# Interface mutations in a minibinder designed against TraE

The starting design was a 64-residue, three-helix minibinder, modelled against a largely helical surface of the type IV conjugative transfer system protein TraE from Curtobacterium. All structures and binding effects described here were computed rather than measured.

Target sequence: MTDTTNTTATATATAPVPAYGPLQFNVTPAPLDPTFDALRELTRAQDRAREAEAVTARLMAEVERLRSEQIIDGADPRLERFWERAGRIADYADYCSEYDRMAEELNGPGRTREFEVSYDVTLTVPVTVTVSARDEDAADDVARDEIDEDTIVEAIRDSYTGDHTATYTGAARA

Starting binder sequence: RRRRLRRRLAAANGNSFLEAILDVMLDIAEESFRENGDDPESRVEVLEEILEVFVEEFADADAD

Structure prediction before any mutation:
């Protein structure tokens, strides 16, 4: 039996001929021939080995499936409804601080809650100011002093295209 | 917290996540009573409601 499993691994040994399909190429002689009985026994042993390997593979896949079904982390997506319902209980019972600590300890998502999210927003708008001056350099100086909050707000209203850059500066619980 | 978390994860590996919830919530309830004198009976009642939610969600999951 163990030698038949070695026929694929130990090709240097005098292995039974041929390697294709176990023993079908060994034409069966008369039923009383001891070689025929031995070949039949080998085929049955090979079939049992394949069956055992198939059962083993199935069991190993089942073990892996059961391990993946075990919940070991609060971030497990199967816990989504649990965290939602538990969070509502905590809100109703005024137990939010304790719940938040539990969720943190168990790596849970925490409660859905309001946040104040802050950004610095930068935008560019063209501003045109008409001024009286002696030359272009003096006009620039005078015009800069005319740009005030009202001028900028009007330019935003009239000329802003919606283009902007928002830089995240932080978030805090509301 | 790392040592406490590792012990709870090891216990959950051999036991249900339910036991991890119970252990953490009982620790927090003890702390709240010790520091603030908060009523432990009301804390246990909230814990029991949360544990019942877990059993409901995962008793049905075990049915498949």
């Amino acid at each position: 039996m163990t030698d038949t499993t070695n026929t694929t691994a130990t090709a240097t040994a005098t292995a039974p001929v041929p390697a294709y399909g176990p023993l079908q190429f060994n034409v069966t002689p008369a039923p009383l021939d001891p070689t025929f009985d031995a070949l039949r026994e080998l085929t049955r042993a090979q079939d049992r080995a394949r069956e055992a390997e198939a059962v083993t593979a199935r069991l190993m896949a089942e073990v892996e499936r059961l391990r993946s079904e075990q919940i070991i982390d609060g971030a497990d997506p199967r816990l989504e409804r649990f965290w939602e319902r538990a969070g509502r209980i905590a809100d109703y019972a005024d137990y939010c601080s304790e719940y938040d600590r539990m969720a943190e300890e168990l790596n849970g998502p925490g409660r859905t809650r309001e946040f104040e999210v802050s950004y610095d927003v930068t935008l560019t708008v063209p501003v045109t100011v008409t001024v009286s001056a002696r030359d272009e350099d003096a006009a620039d100086d005078v015009a800069r002093d005319e740009i005030d909050e009202d001028t900028i707000v009007e330019a935003i209203r009239d000329s802003y295209t919606g283009d902007h850059t928002a830089t995240y500066t932080g978030a805090a619980r509301a | 917290r790392r040592r406490r978390l590792r012990r709870r994860l090891a216990a959950a590996n051999g036991n249900s996540f339910l036991e991890a919830i119970l252990d953490v919530m009982l620790d927090i309830a003890e702390e709240s009573f010790r520091e603030n004198g908060d009523d432990p009976e009301s804390r246990v009642e909230v814990l029991e409601e949360i544990l019942e939610v877990f059993v409901e969600e995962f008793a049905d999951a075990d049915a498949d």

Binder helices 2 and 3 formed most of the interface. Their Phe17, Ile21, Val24, Ile50 and Phe54 covered a hydrophobic patch that included target Ile71, Leu79, Phe82, Ile89, Met102 and Leu106. Around it, binder glutamates paired with target Arg81, Arg85 and Arg101, and binder arginines with target Glu98 and Glu105.

Each variant was made from, and compared with, the best design so far, termed the template. All mutations were in the binder, and residues numbered above 64 belong to the target.

## 1. I28V

Introduced into the binder, I28V left predicted affinity essentially conserved. Ile28, in helix 2, had packed against target Glu98, Arg101 and Met102. The shorter valine no longer reached Met102, but the pose shifted and binder Ser32 gained a hydrogen bond to Glu98, possibly in compensation. The starting design remained the template.

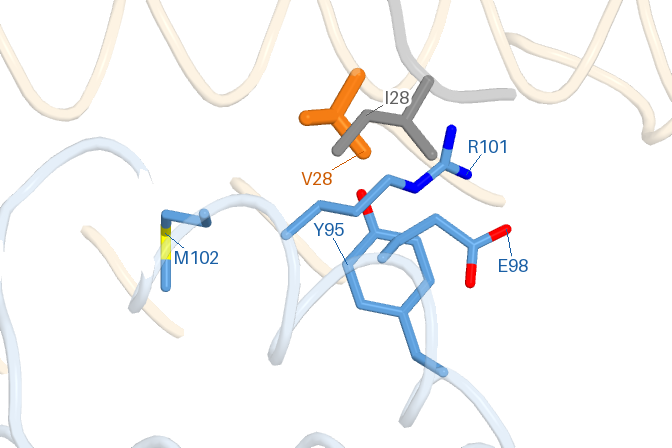
I28V beside target Tyr95, Glu98, Arg101 and Met102, with the old side chain gray, the new one orange and target residues blue. Each close-up shows one of several predicted models, with close polar atoms joined by dashes; the text follows the consensus of the predictions, so the two can differ.

## 2. A12N/A29I/S32R/E57S

Following A12N/A29I/S32R/E57S, predicted binding was about the same. Arg32 formed a salt bridge with target Glu98 and a hydrogen bond to Ser97. In helix 3, Ser57 exchanged the glutamate's salt bridges to target Arg81 and Arg85 for a hydrogen bond to the Phe82 backbone. These changes may have cancelled, while positions 12 and 29 made little or no contact. The template was kept.

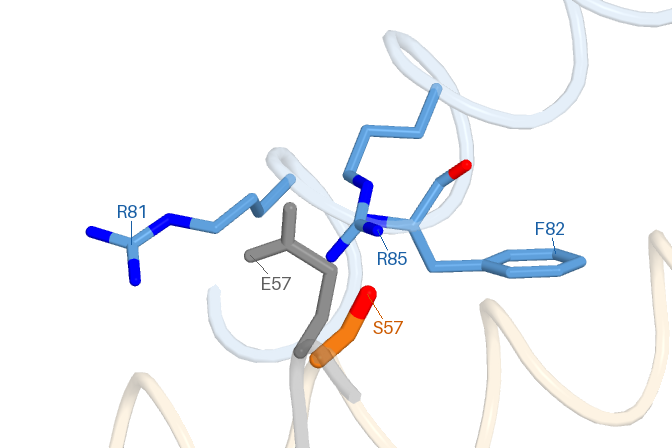
E57S with target Arg81, Phe82 and Arg85, the old binder overlaid on the new pose.

## 3. R43L

By prediction, R43L was a gain for binding. Arg43, in helix 3, had rested on target Tyr95 and formed a salt bridge with Glu98. Leucine packed against both, and its backbone hydrogen-bonded to Tyr95. Binder Ser42 also bonded to Tyr95, Ile50 reached target Met102, and binder Asp38 no longer lay near the like-charged Glu98. A closer fit around the tyrosine apparently outweighed the lost ion pair. This variant became the template.

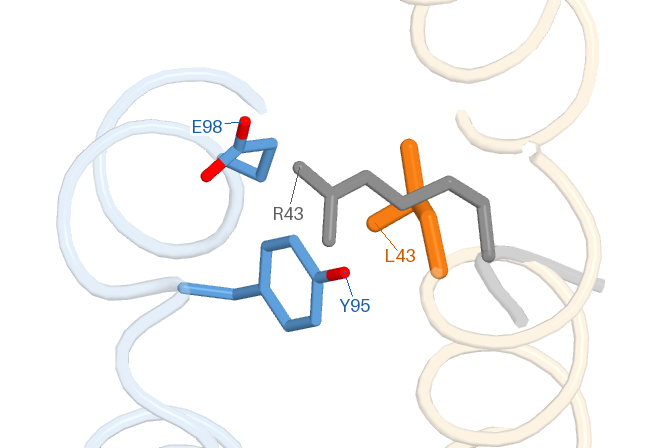
R43L with target Tyr95 and Glu98, the old binder overlaid on the new pose.

## 4. L5M/R8K/L9F/N13I

On this template, L5M/R8K/L9F/N13I gave a similar computed affinity. In helix 1, Leu5 had contacted target Leu106 and Asn107, Arg8 had paired with Glu105, and Leu9 had lain against Ile72. The pose shifted, and none of the new residues held a steady contact, suggesting that these helix 1 interactions contributed little. The mutations were not retained.

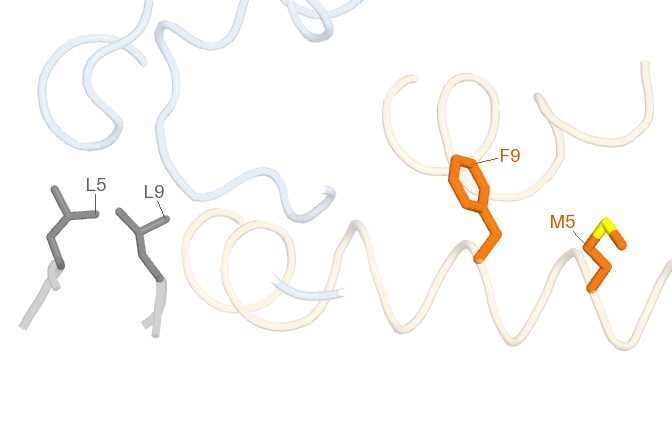
L5M and L9F, the old binder overlaid on the new pose, with no target residue near enough to draw.

## 5. A20E/I50M/E56M/D62N

Following A20E/I50M/E56M/D62N, predicted binding was greatly reduced. Met50 lost the isoleucine's contacts with target Phe82 and Met102, Met56 could not maintain the salt bridge to Arg85, and Glu20 placed a charge near hydrophobic Leu106. Asn62 only grazed target Arg78. The pose shifted and the Leu43 backbone bond to target Tyr95 disappeared. No single cause was isolated, and the variant was discarded.

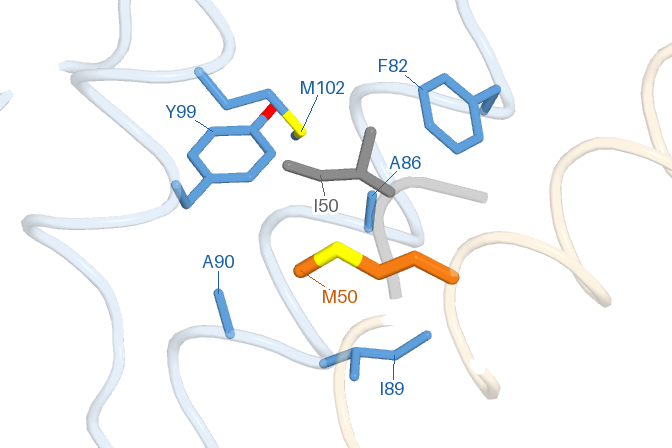
I50M with target Phe82, Ala86, Ile89, Ala90 and Met102, the old binder overlaid on the new pose.

## 6. I50M/A61I

In the model, I50M/A61I was neutral for binding. Met50 again traded target Phe82 and Met102 for Ala90, keeping Ala86 and Ile89. Ile61 reached target Arg78, where alanine had made no steady contact. Unless that addition masked a penalty, I50M alone probably did not explain the preceding loss. The template was unchanged.

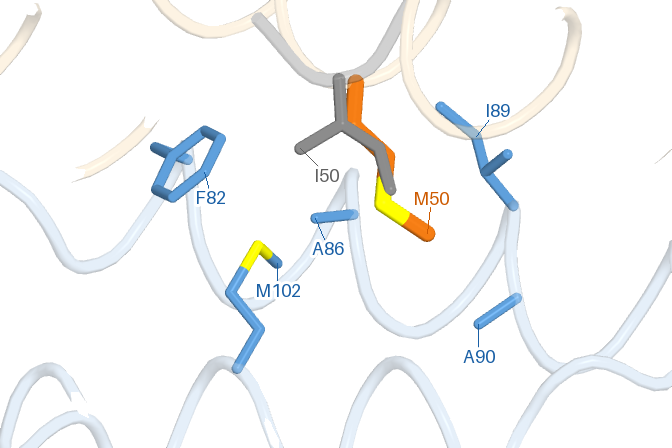
I50M among target Phe82, Ala86, Ile89, Ala90 and Met102.

## 7. E35R/F54L

Introduced together, E35R/F54L left expected affinity about level. Position 35 had no stable contact with either charge. Leu54, in helix 3, kept target Phe82 but lost Leu79, which the larger ring had reached. New contacts from binder Ser16, Leu18 and Glu19 to the target's Leu66–Arg67 segment may have offset this. Neither mutation was adopted from this variant.

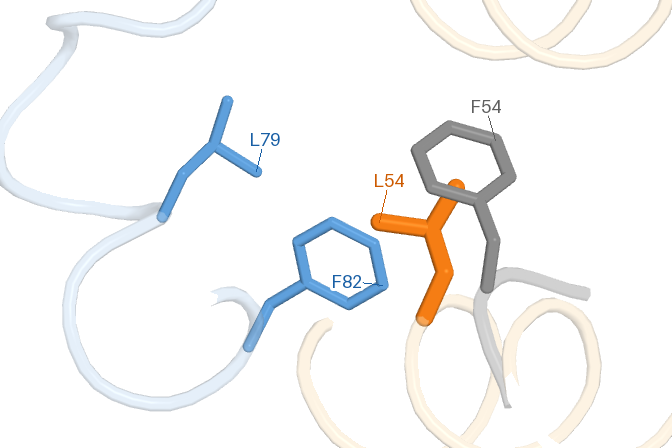
F54L beside target Leu79 and Phe82.

## 8. N13G/A20I/A61G/D62E

Following N13G/A20I/A61G/D62E, modelled binding was reduced. These positions had at most marginal contact before and after, and the shifted pose added a salt bridge between binder Arg2 and target Asp73. The contacts therefore did not explain the loss, although glycines can loosen a loop or helix. The template was retained.

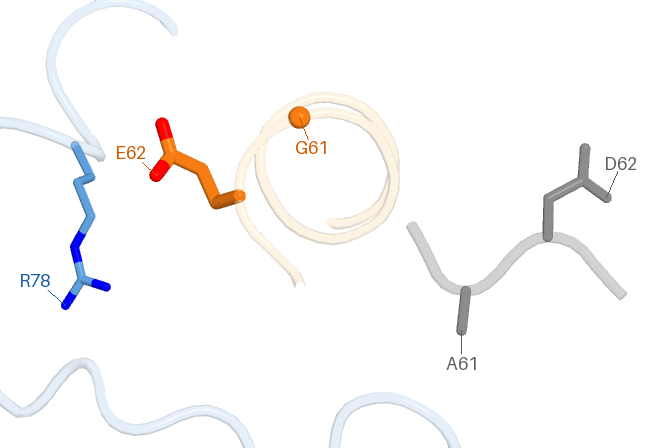
D62E and A61G with target Arg78, the old binder overlaid on the new pose.

## 9. N13G/E31S/E49R/F54L

N13G/E31S/E49R/F54L amounted to a predicted loss for binding. Ser31 replaced a salt bridge to target Arg101 with a hydrogen bond, while Arg49 still lay against Ile89. The pose shifted, Leu54 again lost target Leu79, and Gly13 gave up a faint contact with Gln70. Making the binder more positive opposite an arginine-rich surface may have been unfavorable, but this effect was not isolated. The variant was set aside.

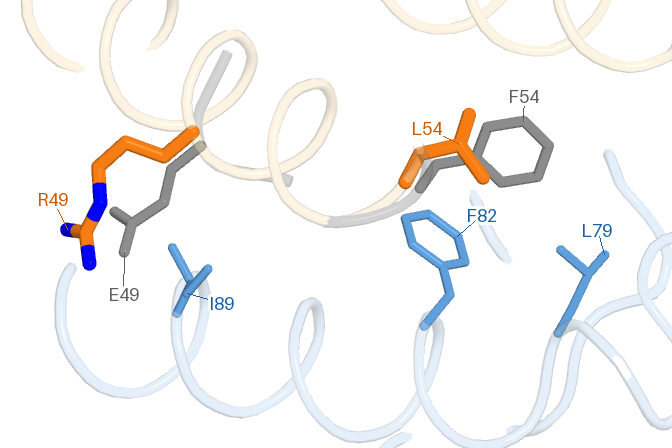
F54L and E49R with target Leu79, Phe82 and Ile89, the old binder overlaid on the new pose.

## 10. G14L

Placed in the loop before helix 2, G14L gave a largely conserved predicted affinity. Glycine had only brushed target Gln70, whereas leucine packed against Ile71. However, binder Leu5 lost target Leu106, and binder Asp27 approached the like-charged Glu105, perhaps cancelling the benefit. The mutation was not kept.

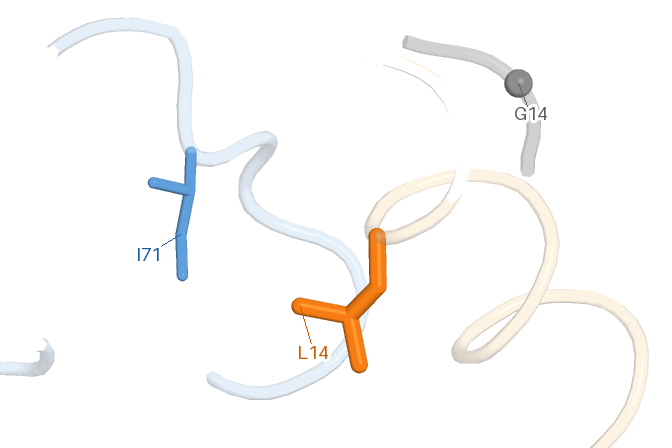
G14L with target Ile71, the old binder overlaid on the new pose.

## 11. S16G/L47F/F54L/A61I

Following S16G/L47F/F54L/A61I, predicted binding was enhanced. Gly16 now lightly touched target Ile71, Phe47 grazed Glu98 and Met102, Leu54 kept Phe82 without Leu79, and Ile61 met Arg78. In the shifted pose, binder Phe17 gained packing against target Phe82 and Trp83 and a main-chain hydrogen bond with Ile71.

This fuller seating of Phe17 plausibly outweighed the contacts lost by binder Leu5, Ser42 and Ile50. F54L and A61I had appeared earlier in variants that brought no gain, so the new mutations or the combination may have been responsible. All four were carried forward.

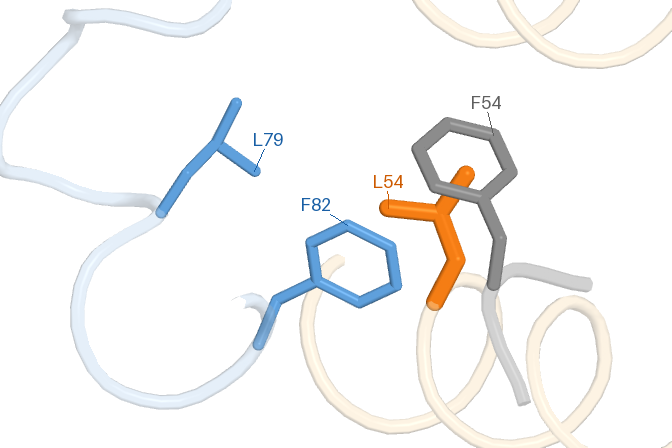
F54L next to target Leu79 and Phe82.

## 12. V24I/D39V/L43R/E49W

As computed, V24I/D39V/L43R/E49W was a large loss for binding. In the template, Val24 lay against target Met102, Glu105 and Leu106, Leu43 engaged Tyr95 and Glu98, Asp39 grazed Tyr95, and Glu49 rested on Ile89. The variant could not be placed reliably, so its contacts were unknown. Reversal of the favorable R43L probably contributed, and added bulk at positions 24 and 49 may have too. The template stood.

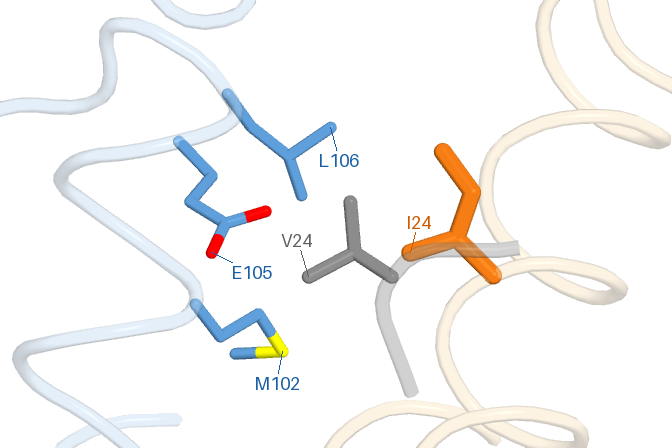
V24I with target Met102, Glu105 and Leu106, the variant overlaid on the template's pose.

## 13. F17D

Introduced alone, F17D severely compromised predicted affinity. The Phe17 ring had been surrounded by target Ile71, Gly74, Leu79, Phe82, Trp83 and Leu106, and no dependable binding arrangement emerged with aspartate. A short carboxylate would presumably leave this hydrophobic pocket unfilled and be costly to remove from water. Phe17 was retained.

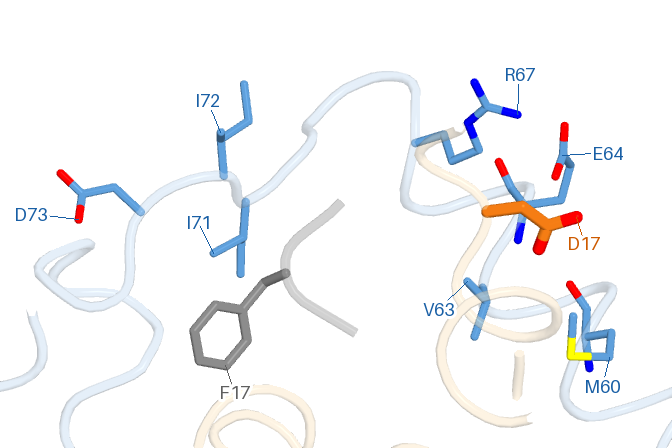
F17D with target residues including Arg67, Ile71, Ile72 and Asp73, the variant overlaid on the template's pose.

## 14. F17Y

Following F17Y, computed binding was reduced. Tyrosine kept much of the packing and hydrogen-bonded to the backbones of target Gly74 and Leu106, but lost Phe82, Trp83 and the main-chain bond with Ile71. The pose shifted, and binder Ile21 lost target Phe82 and Met102. Accommodating the hydroxyl seemed to cost more in packing than its hydrogen bonds returned. The template was kept.

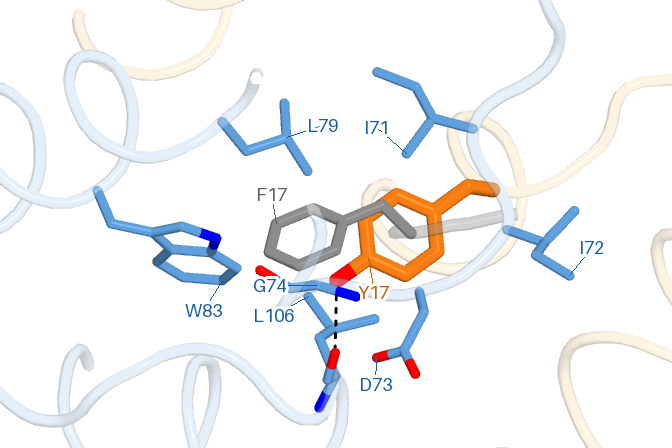
F17Y among target Ile71, Gly74, Leu79, Trp83 and Leu106.

## 15. V46T/F58L

V46T/F58L represented a predicted gain for binding. In helix 3, Thr46 kept the valine's contact with target Tyr95 and added Ala93, while binder Ser42 regained its hydrogen bond to Tyr95. Leu58 only skimmed target Ile71 and Leu79, whereas phenylalanine had packed against Ile71. Threonine, shaped like valine but more polar, may suit this edge of the patch, although the mutations were not tested separately. Both entered the template.

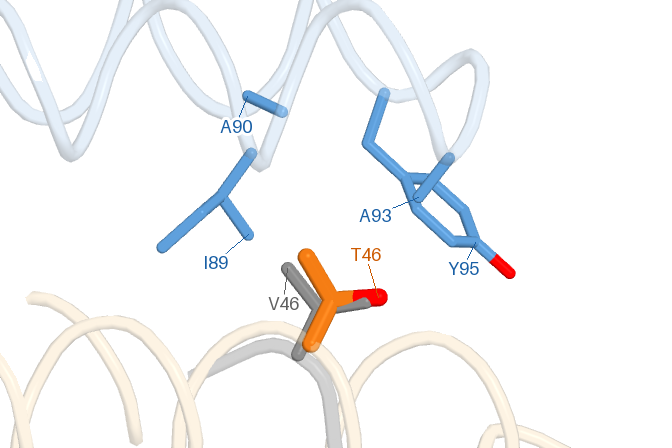
V46T beside target Ile89, Ala90, Ala93 and Tyr95.

## 16. F17L/E57Y

Introduced into the new template, F17L/E57Y gave a much weaker predicted affinity. Leu17 kept only target Ile71 and Leu79 from the pocket and lost the main-chain bond. Tyr57 still lay against target Arg81 and Phe82 but lacked the salt bridge to Arg85. The pose shifted, and binder Ile21 lost target Met102. Both an underfilled pocket and the missing charge were plausible causes, and the variant was discarded.

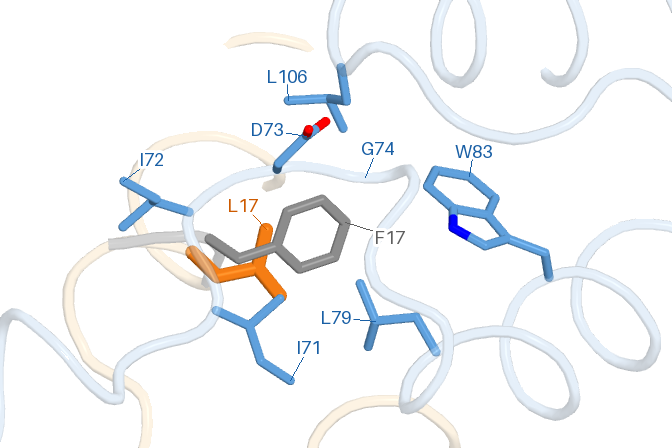
F17L among target Ile71, Gly74, Leu79, Trp83 and Leu106.

## 17. F17Y/A20I/I21L/L43Q

Following F17Y/A20I/I21L/L43Q, predicted binding fell sharply. The binder adopted a different pose, with no steady contact from positions 17, 20 or 21, which had together covered the region around target Phe82 and Leu106. Gln43 left target Tyr95 and bonded to the Ile71 backbone instead. Disturbing both anchoring regions at once probably undid the original arrangement. The template was unchanged.

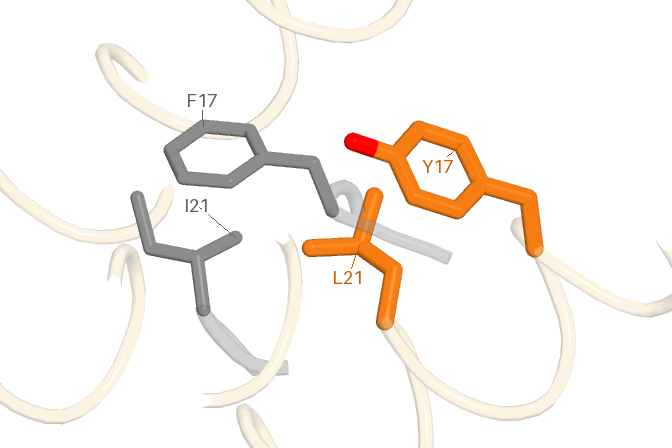
F17Y and I21L, the old binder overlaid on the new pose, with no target residue near enough to draw.

## Final design and target preferences

The best design was variant 15, carrying S16G/R43L/V46T/L47F/F54L/F58L/A61I. It was predicted to bind far better than the starting design, and its interface was modelled with confidence.

Final binder sequence: RRRRLRRRLAAANGNGFLEAILDVMLDIAEESFRENGDDPESLVETFEEILEVLVEELADIDAD

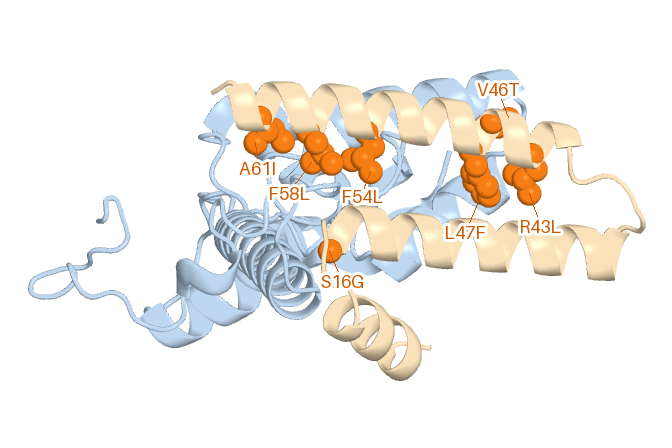
The final complex, with the target pale blue, the binder pale orange and side chains that differ from the start as orange spheres.

The predictions favored phenylalanine at binder position 17, reaching target Phe82 and Trp83 with its backbone bonded to Ile71. Aliphatic residues at binder positions 21, 24, 25, 28, 50 and 54 completed the hydrophobic face over target Phe82, Ile89, Met102 and Leu106. At target Tyr95, leucine was preferred to arginine at position 43, accompanied by the small polar Ser42 and Thr46. Binder Gly16, Thr46, Phe47, Leu54, Leu58 and Ile61 were supported only as parts of combinations.

At the rim, the favored design kept Glu31 opposite target Arg101, and Glu56 and Glu57 opposite Arg85, although Glu57 and several helix 1 contacts were dispensable in some combinations. The predictions argued most directly against aspartate or tyrosine at position 17. Less directly, they disfavored leucine there, larger residues at position 20, and combinations that removed acidic rim residues without compensation. New polar contacts were not enough to raise predicted affinity when central hydrophobic packing was lost.